Student: The target is a glucosaminidase from Parabacteroides.

Target sequence: MKQAYISTHLADARSAGARFHLNPIILLAQAALESGWGTSRLAREANNHFGITGYGASNAFWHGGRVTARYKRGELLFRRYDSARNSYLDFARLLVCSYPQAAAMSRFPADYAKAIAYSPYISELNGDNRERYRETLVQLCHEIEPIYSSLKNNN

Starting minibinder: GEEEVKEFLEAYKNAFEIAKKNVEKYRKDPSESEKIKMATEHLFIIQISVIAILIKENPNSKYVEELKKLLEEFKKLYEELKKLV

Structure prediction before any mutation:
């Protein structure tokens, strides 16, 4: 499951990383965290691998599609994308535009994880503990890195 | 459209303020972590690239001149950082 997800979305992460000068490993790690390695309903049915909410202006990567999904005891609007790649690109755009300190750390996954976990990206409305989020993201980066390196060298 | 270009412009202005703070922090204490220097250099690479692309893709936007000025400010500040090495 994990190796299959990374293999399937390697090109998506590399495309978004090249476009926005971000480390593909942190993109894959964040997608894995937010989508449960692509098993979430949002990932399967809306191509939304990052759980980005359905508010804000459309852009080059998100054309305004929305789905309603359950979040704890309520419902929220989430973005619906034409492809998984578009959700990777939209997340990378969000990172660069709204969280430039985290984006600047993408070459150092542990520092990236700290920057994003202690930024407004994480809120009590999402139900996450900041330190647990940071730890999980670091663990995912460590898990992904050797698989990513193996797949990248497979040419 | 013009609303999206404005949103990017405001985001990149905020990124510029962050870059200024990082350069001043490094100037104040050059023995600061190599990571802070490298992260700040990476922020410049990102911002110069994304601002240039926004201008290229929106050449007739009413925000083009502001974007060009911001791009030049980023380039100048990056040169200041390089001199601190």
């Amino acid at each position: 499951m994990k190796q299959a997800y990374i293999s399937t979305h390697l090109a998506d992460a590399r495309s978004a990383g090249a476009r926005f000068h971000l480390n593909p490993i942190i993109l894959l790690a964040q997608a894995a965290l937010e989508s449960g390695w692509g098993t979430s309903r949002l990932a399967r049915e809306a191509n939304n691998h990052f759980g980005i909410t359905g508010y804000g202006a459309s852009n080059a990567f998100w054309h305004g599609g929305r789905v309603t999904a359950r979040y704890k005891r309520g419902e929220l609007l989430f973005r619906r994308y034409d492809s998984a790649r578009n959700s990777y690109l939209d997340f990378a755009r969000l990172l660069v535009c709204s969280y430039p300190q985290a984006a600047a750390m993408s070459r150092f996954p542990a520092d990236y994880a700290k920057a994003i976990a202690y930024s407004p990206y994480i809120s009590e409305l999402n139900g996450d503990n900041r330190e647990r989020y940071r730890e999980t993201l670091v663990q995912l980066c460590h898990e992904i890195e050797p698989i990513y390196s193996s797949l990248k060298n497979n040419n | 459209g013009e609303e999206e270009v404005k949103e990017f412009l405001e985001a990149y202005k905020n990124a510029f303020e962050i870059a200024k703070k990082n350069v001043e922090k490094y100037r104040k204490d050059p023995s600061e972590s190599e990571k802070i220097k490298m992260a700040t250099e990476h922020l410049f690479i990102i911002q110069i690239s994304v601002i240039a692309i926004l201008i290229k893709e929106n050449p007739n936007s009413k925000y083009v001149e502001e974007l060009k000025k911001l791009l030049e400010e980023f380039k100048k500040l990056y040169e200041e950082l390089k001199k601190l090495v």

Every structure and binding effect discussed here is a prediction, and nothing is measured.

The first step is Leu43Met, in the binder's second helix, where leucine rests on the target's Pro100. What happens?

Tutor: It scores about level with the starting design, which remains the baseline. Methionine keeps that contact and also reaches the target's Ala104, but trading one large nonpolar side chain for another seems to matter little.

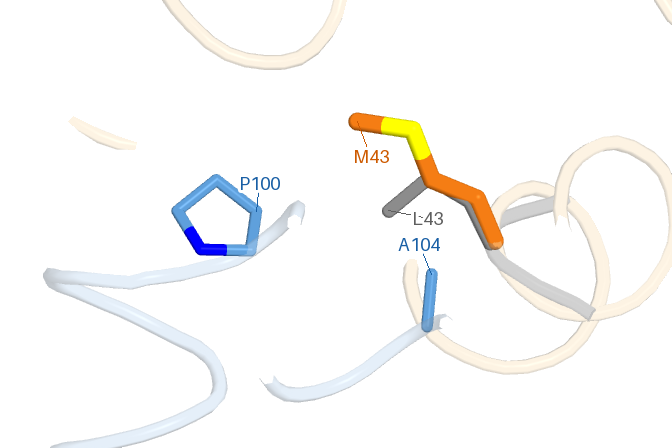
Leu43Met beside the target's Pro100 and Ala104, with the old side chain gray, the new one orange and target residues blue. Dashes in these pictures mark polar contacts in a single prediction; the text follows the consensus of the predictions, so the two can differ.

Student: What about Ile18Ser+Ala39Gly? Ile18, in the first helix, touches the target's Pro100 and Gln101, while Ala39, in the second, meets its Ala104 and Met105.

Tutor: The pair is predicted to destabilize the complex greatly, and the binder can no longer be placed reliably. Both mutations remove nonpolar surface, and glycine tends to loosen a helix, so either could be responsible.

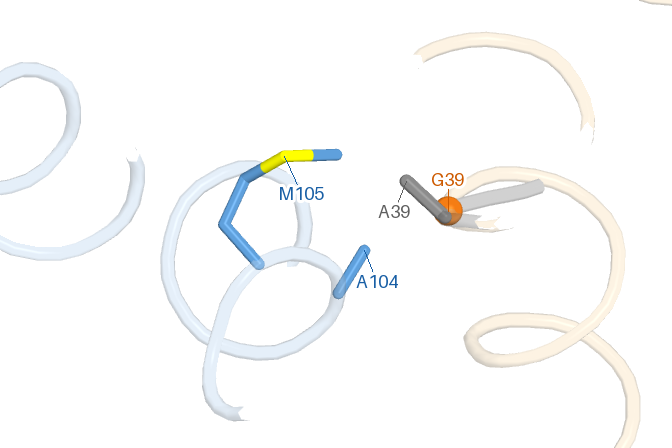
Ala39Gly with the target's Ala104 and Met105.

Student: The binder's Ala11 lies against the target's Cys97, and its Ser49 touches and hydrogen-bonds to the target's His21. How does Ala11Met+Ser49His fare?

Tutor: It scores below the baseline, with no dependable structure to inspect. Two small side chains grow at once, so crowding is plausible at either site.

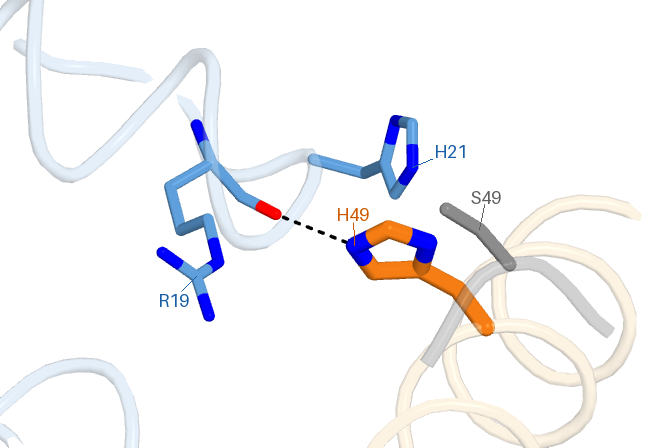
Ser49His near the target's Arg19 and His21.

Student: Gln47Val+Ser49Tyr changes that serine again, along with a second-helix glutamine that only grazes the target's Val96. What is the prediction?

Tutor: This step is expected to hurt, and the binding arrangement becomes uncertain. Tyrosine has a hydroxyl too, but probably holds it too far out to reproduce serine's hydrogen bond. The valine may also contribute.

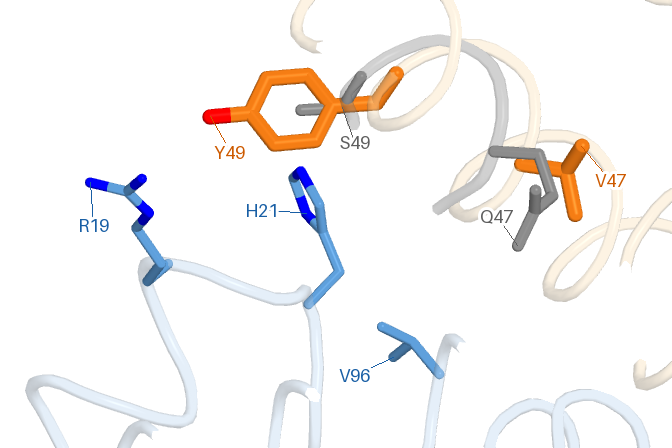
Gln47Val+Ser49Tyr with the target's Arg19, His21 and Val96.

Student: Next is His42Asn+Val50Asp, both in the second helix. His42 hydrogen-bonds to the backbone of the target's His21 and leans on that residue and Arg107. Val50 sits against the target's Phe20 and Val96.

Tutor: The calculation strongly disfavors it and gives no trustworthy placement. Burying a charged aspartate against two hydrophobic residues is likely costly, although that cannot be separated from losing the histidine.

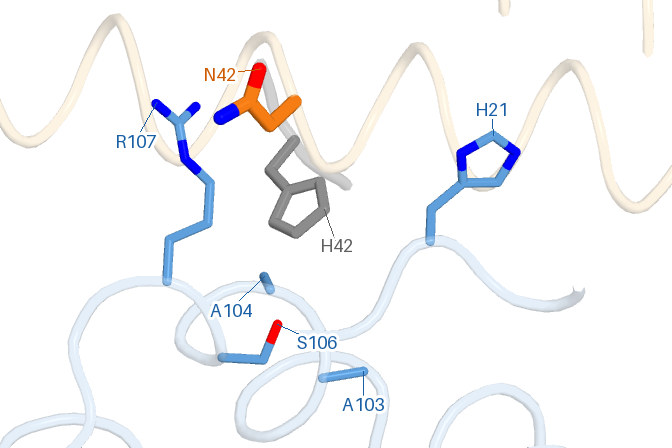
His42Asn, with the variant laid onto the baseline's pose, near the target's His21, Ala104 and Arg107.

Student: And His42Lys alone, replacing the same ring between the target's His21 and Arg107?

Tutor: It is predicted to destabilize the complex, and its contacts cannot be read reliably. A flexible, positively charged lysine may hold the backbone hydrogen bond poorly and be repelled by the arginine.

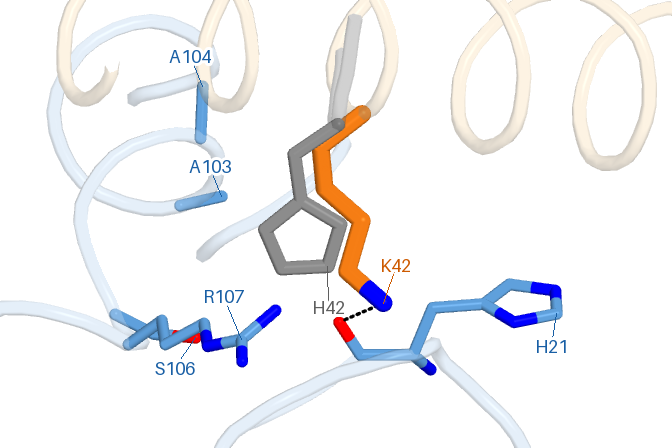
His42Lys among the target's His21, Ala104 and Arg107.

Student: What does Val50Leu do where the binder meets the target's Phe20 and Val96?

Tutor: It scores about the same, so valine stays. Leucine keeps both partners. Elsewhere, the binder's Ile46 gains contact with the target's His21 as its Ile45 loses it, and its Ile53 leaves the target's Arg19. The patch appears to accept a larger hydrophobic residue through some readjustment, without benefit.

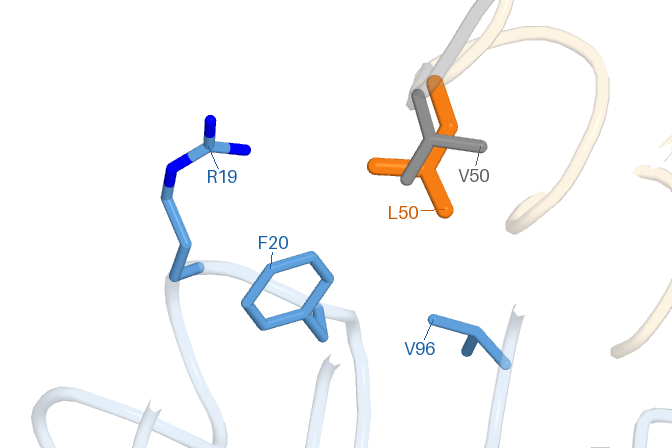
Val50Leu beside the target's Arg19, Phe20 and Val96.

Student: Ala11Trp+Gln47Leu revisits the alanine on the target's Cys97 and the glutamine at the edge of its Val96. How does that go?

Tutor: It scores far below the baseline, with no clear bound arrangement. Tryptophan may simply be too large for the space alanine occupies, though the leucine's share is unknown.

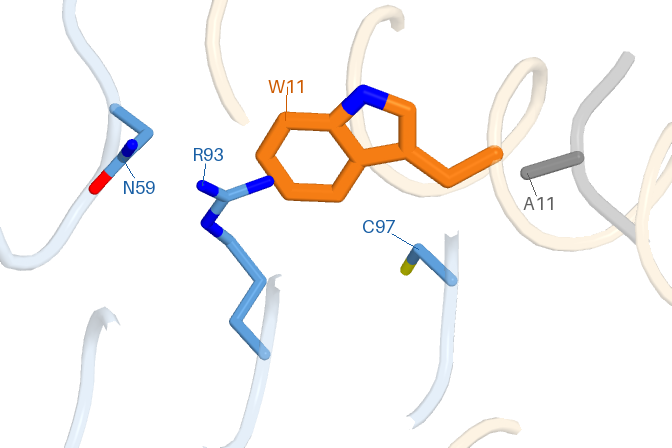
Ala11Trp near the target's Asn59, Arg93 and Cys97.

Student: Ile46, in the binder's second helix, nestles against the target's Val96 and Ala103. What comes of Ile46Val?

Tutor: It is expected to hurt, and the binder's position becomes doubtful. Valine is only one carbon smaller, which suggests that this hydrophobic spot needs isoleucine's full reach.

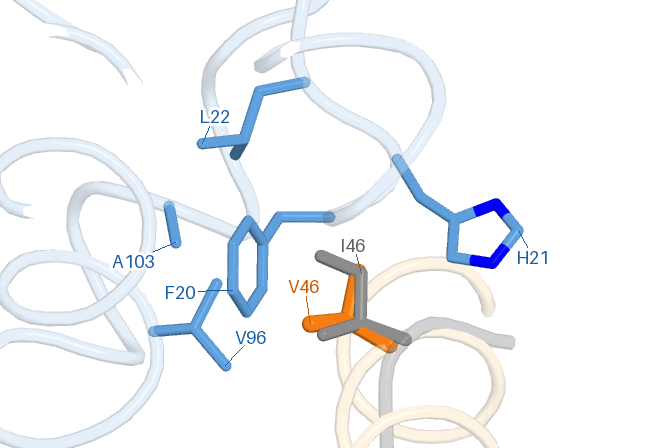
Ile46Val with the target's Phe20, His21, Val96 and Ala103.

Student: How about Leu43Ala, at the leucine resting on the target's Pro100?

Tutor: It is predicted to stabilize the complex greatly and becomes the baseline. Alanine itself only brushes the target's Ala104, but the first helix changes its contacts. The binder's Glu7 now meets the target's Cys97, its Phe8 reaches the target's Val96, and its Tyr12 hydrogen-bonds to that valine's backbone. Meanwhile, the binder's Ala15 and Ile18 let go of the target's Pro100, and Ile18 also leaves the neighboring Gln101. The gain is probably indirect, with the smaller side chain letting the binder settle differently.

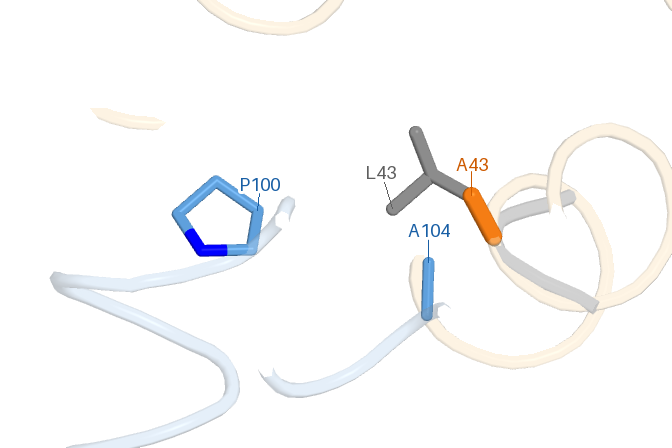
Leu43Ala beside the target's Pro100 and Ala104.

Student: On that baseline comes Ile36Thr+His42Gln. Ile36 has no lasting contact with the target, while His42 keeps its backbone hydrogen bond and touches the target's His21, Ala104 and Arg107.

Tutor: The pair is disfavored by the calculation. Glutamine preserves the hydrogen bond but loses the ring's other contacts, and threonine stays off the interface. The lost packing may matter, or threonine may weaken the second helix.

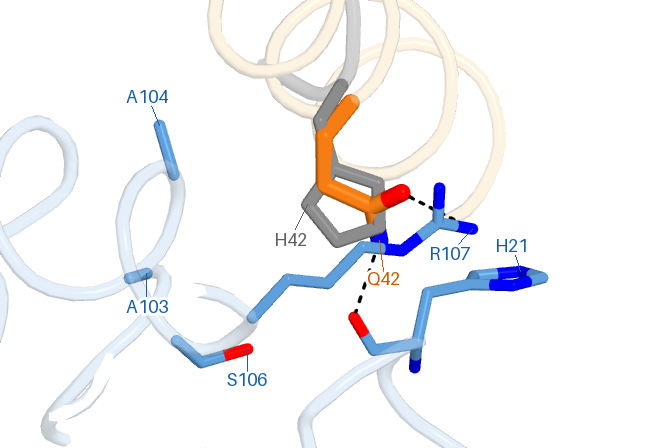
His42Gln near the target's His21, Ala104 and Arg107.

Student: What about Phe8Glu+Asn22Leu, in the first helix? Phe8 lies across the target's Arg93, Val96 and Cys97, and Asn22 has no consistent partner on the target.

Tutor: It scores far below the baseline. Glu8 forms a salt bridge with the target's Arg93 and still touches Cys97, while Leu22 finds no partner. The binder's Tyr12 trades its hydrogen bond for contact with that cysteine, its Glu7 loses contact there, and its Val50 gains the target's Val96. The losses might outweigh the salt bridge, or leucine might disturb the binder itself. The contacts do not settle which.

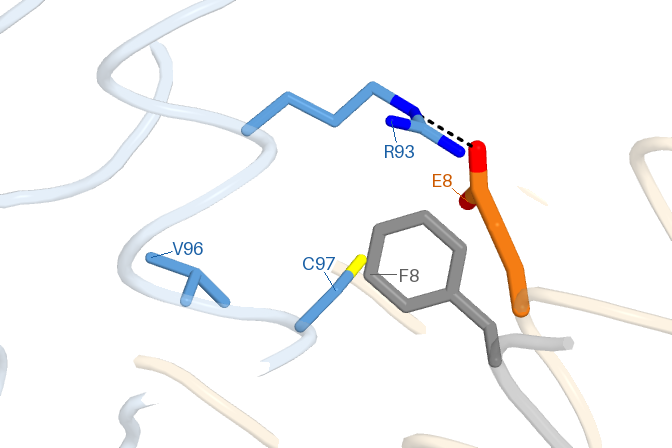
Phe8Glu with the target's Arg93, Val96 and Cys97.

Student: Phe8Glu+Ala43Leu replaces that same phenylalanine and restores leucine where alanine skims the target's Ala104. What happens?

Tutor: It is expected to help and becomes the baseline. Glu8 again pairs with the target's Arg93 and touches Cys97, while Leu43 covers the target's Pro100 and Ala104. The binder's Ala15 returns to that proline, and its Asn22 now hydrogen-bonds to the target's Gln101. Its Glu7 and Tyr12 change as in the previous step, and its Glu57 loses a salt bridge to the target's Arg19.

With leucine restored, only Phe8Glu separates this design from the start, so glutamate earns the credit in that comparison, plausibly through charge pairing. Its different fate in the previous step suggests that the residues at binder positions 22 or 43 matter too.

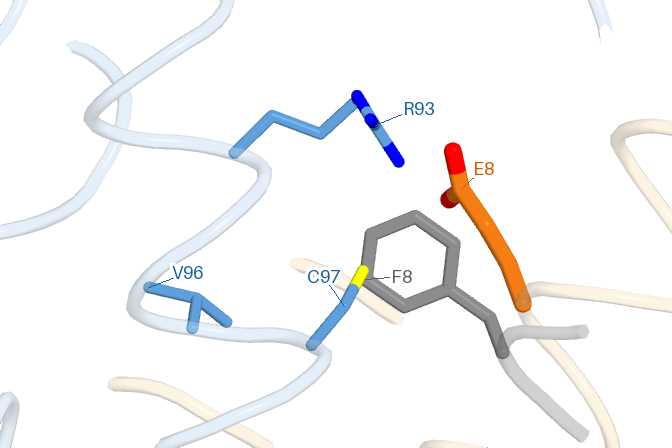
Phe8Glu beside the target's Arg93, Val96 and Cys97.

Student: From there, what does Ala11Ile+His42Ile do? Ala11 still meets the target's Cys97, and His42 touches the target's His21 and Ala104, with its backbone hydrogen bond intact.

Tutor: It is predicted to be strongly destabilizing, and no reliable complex emerges. Isoleucine's side chain cannot make that hydrogen bond, and its branching may crowd position 11. Either or both could explain the result.

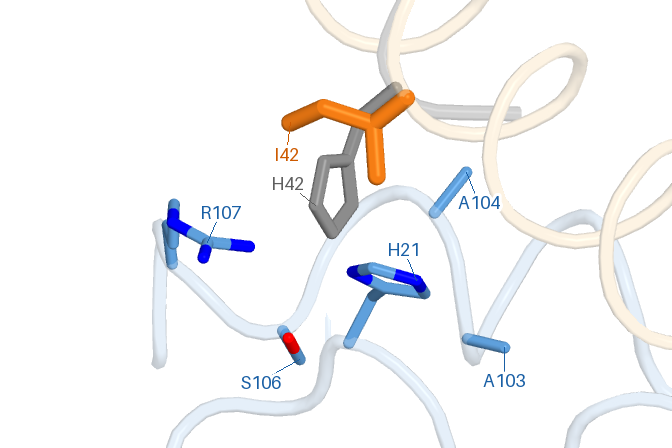
His42Ile among the target's His21, Ala104 and Arg107.

Student: And Leu43Arg+Ile46Thr? The leucine contacts the target's Pro100 and Ala104, and the isoleucine contacts its Val96 and Ala103.

Tutor: The calculation heavily disfavors this step and leaves the binder's placement unresolved. Charged and polar groups facing this nonpolar stretch would probably give up water without finding good partners in return.

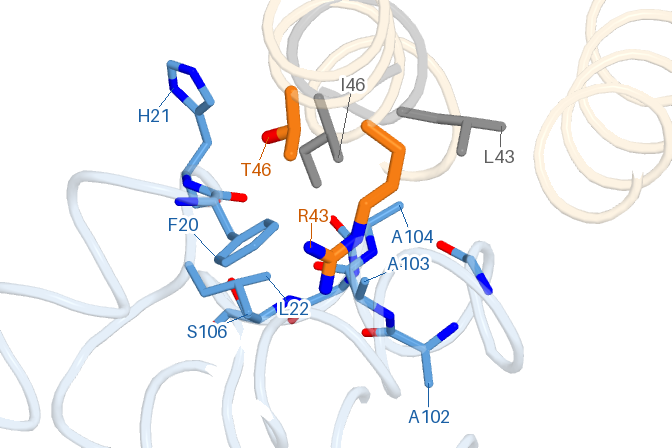
Leu43Arg+Ile46Thr, with the variant laid onto the baseline's pose, near the target's His21, Pro100, Ala103 and Ala104.

Student: The binder's Asn22 hydrogen-bonds to the target's Gln101. Its Lys35, in the second helix, lies against the target's Phe108 and forms a salt bridge with Asp111. How does Asn22Lys+Lys35Phe do?

Tutor: It is expected to hurt a great deal, and the new contacts are too uncertain to describe. Phenylalanine cannot pair with aspartate, and lysine may not reproduce asparagine's hydrogen bond, so two polar links may disappear together.

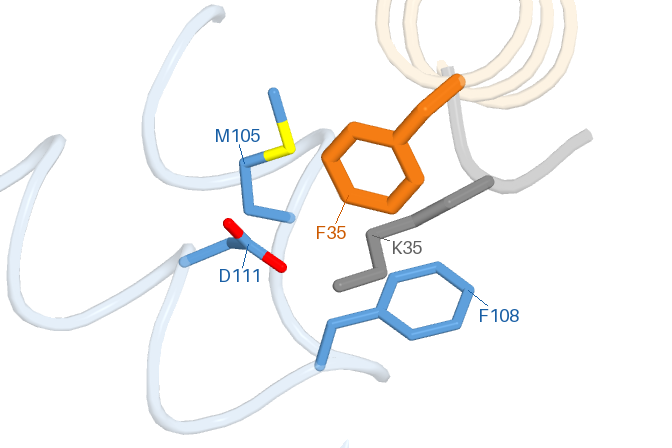
Lys35Phe with the target's Met105, Phe108 and Asp111.

Student: What about His42Gln by itself, at the histidine touching the target's His21 and Ala104?

Tutor: It scores about even with the baseline, so histidine stays. Glutamine keeps the hydrogen bond to the backbone of the target's His21, touches its Ala104 and adds a hydrogen bond to its Arg107. In this setting the ring seems dispensable if a neutral donor of similar reach replaces it. The earlier drop with Ile36Thr+His42Gln may therefore reflect the threonine or the different baseline.

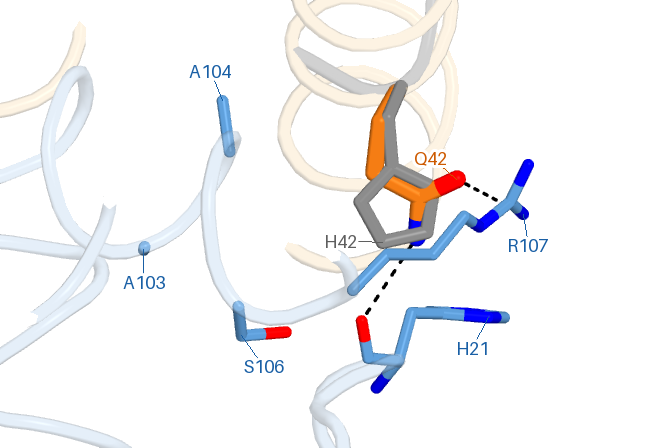
His42Gln beside the target's His21, Ala104 and Arg107.

Student: Val23Leu+Ile46Asn changes a first-helix valine with no regular target contact, and the isoleucine on the target's Val96 and Ala103. What is predicted?

Tutor: It scores far below the baseline. Leu23 stays off the interface, while Asn46 leaves both partners and touches the target's His21. The binder's Glu8 loses the target's Arg93 and Cys97, and its Asn22 loses the bond to the target's Gln101. Its Ile18 does reach that glutamine, and its Glu57 regains the salt bridge to the target's Arg19. Losing hydrophobic bulk at position 46 is a likely cause, consistent with Ile46Val, though Val23Leu may contribute.

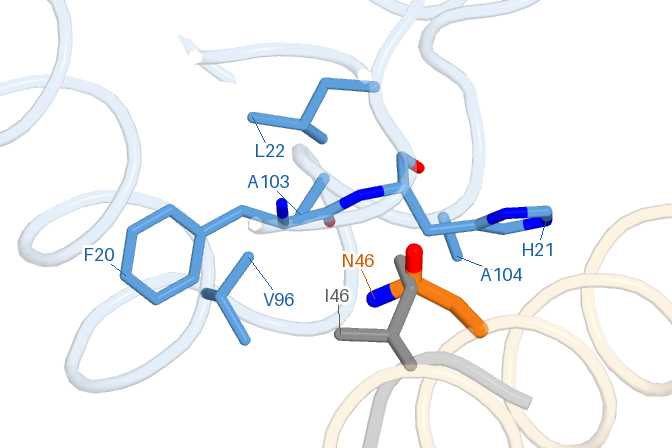
Ile46Asn near the target's His21, Val96 and Ala103.

Student: How does Ala11Ser+His42Asn fare, replacing the alanine on the target's Cys97 and the histidine bonded to the backbone of its His21?

Tutor: It is disfavored by the calculation. Serine keeps the cysteine contact, and the binder's Glu57 pairs with the target's Arg19. Asparagine touches the target's Ala104 and hydrogen-bonds to that backbone instead. Being shorter than glutamine, it may fall short of the target's His21, although a polar serine at position 11 could also carry a cost.

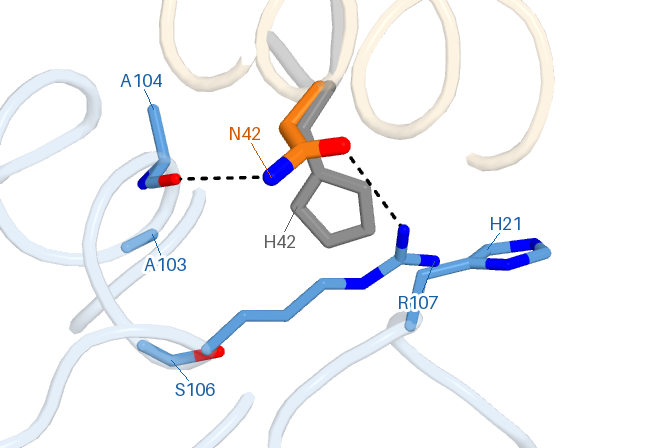
His42Asn with the target's His21, Ala104 and Arg107.

Student: Which design comes out best overall?

Tutor: The baseline set by Phe8Glu+Ala43Leu, which scores far above the starting design and differs from it only by Phe8Glu.

Final sequence: GEEEVKEELEAYKNAFEIAKKNVEKYRKDPSESEKIKMATEHLFIIQISVIAILIKENPNSKYVEELKKLLEEFKKLYEELKKLV

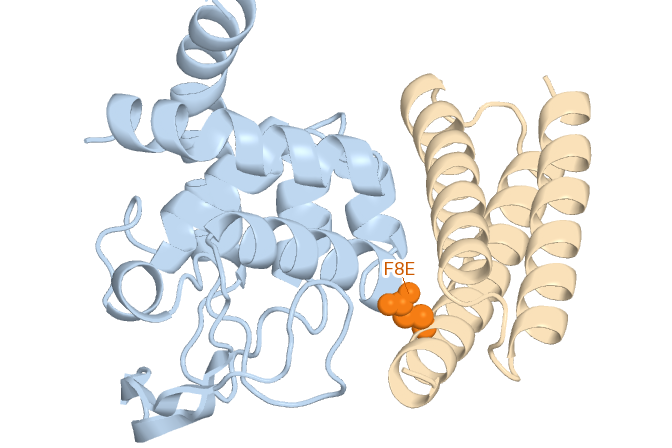
The whole final complex, with the target pale blue, the binder pale orange and the side chain changed by Phe8Glu as orange spheres.

Student: So what does this target want from a binder?

Tutor: The predictions favor a nonpolar face on the binder's second helix, with Ile46 against the target's Val96 and Ala103, and valine or leucine at position 50 against the target's Phe20 and Val96. Position 43 needs judging in context: alanine is favored over leucine alongside the binder's Phe8, yet the best design combines leucine with Glu8.

Around that core, they favor matched polar groups. The binder's Glu8 pairs with the target's Arg93, and histidine or glutamine at position 42 reaches the backbone of the target's His21. The best design also keeps its Asn22, Lys35 and Ser49, partnered with the target's Gln101, Asp111 and His21 respectively, and small alanines at positions 11 and 39. Those positions change only in paired mutations, so their individual importance is less certain.

The clearest things to avoid are shortening the binder's Ile46 and placing lysine at position 42. The paired mutations also argue against charged or polar residues in the nonpolar core, and against bulky ones at positions 11 and 49.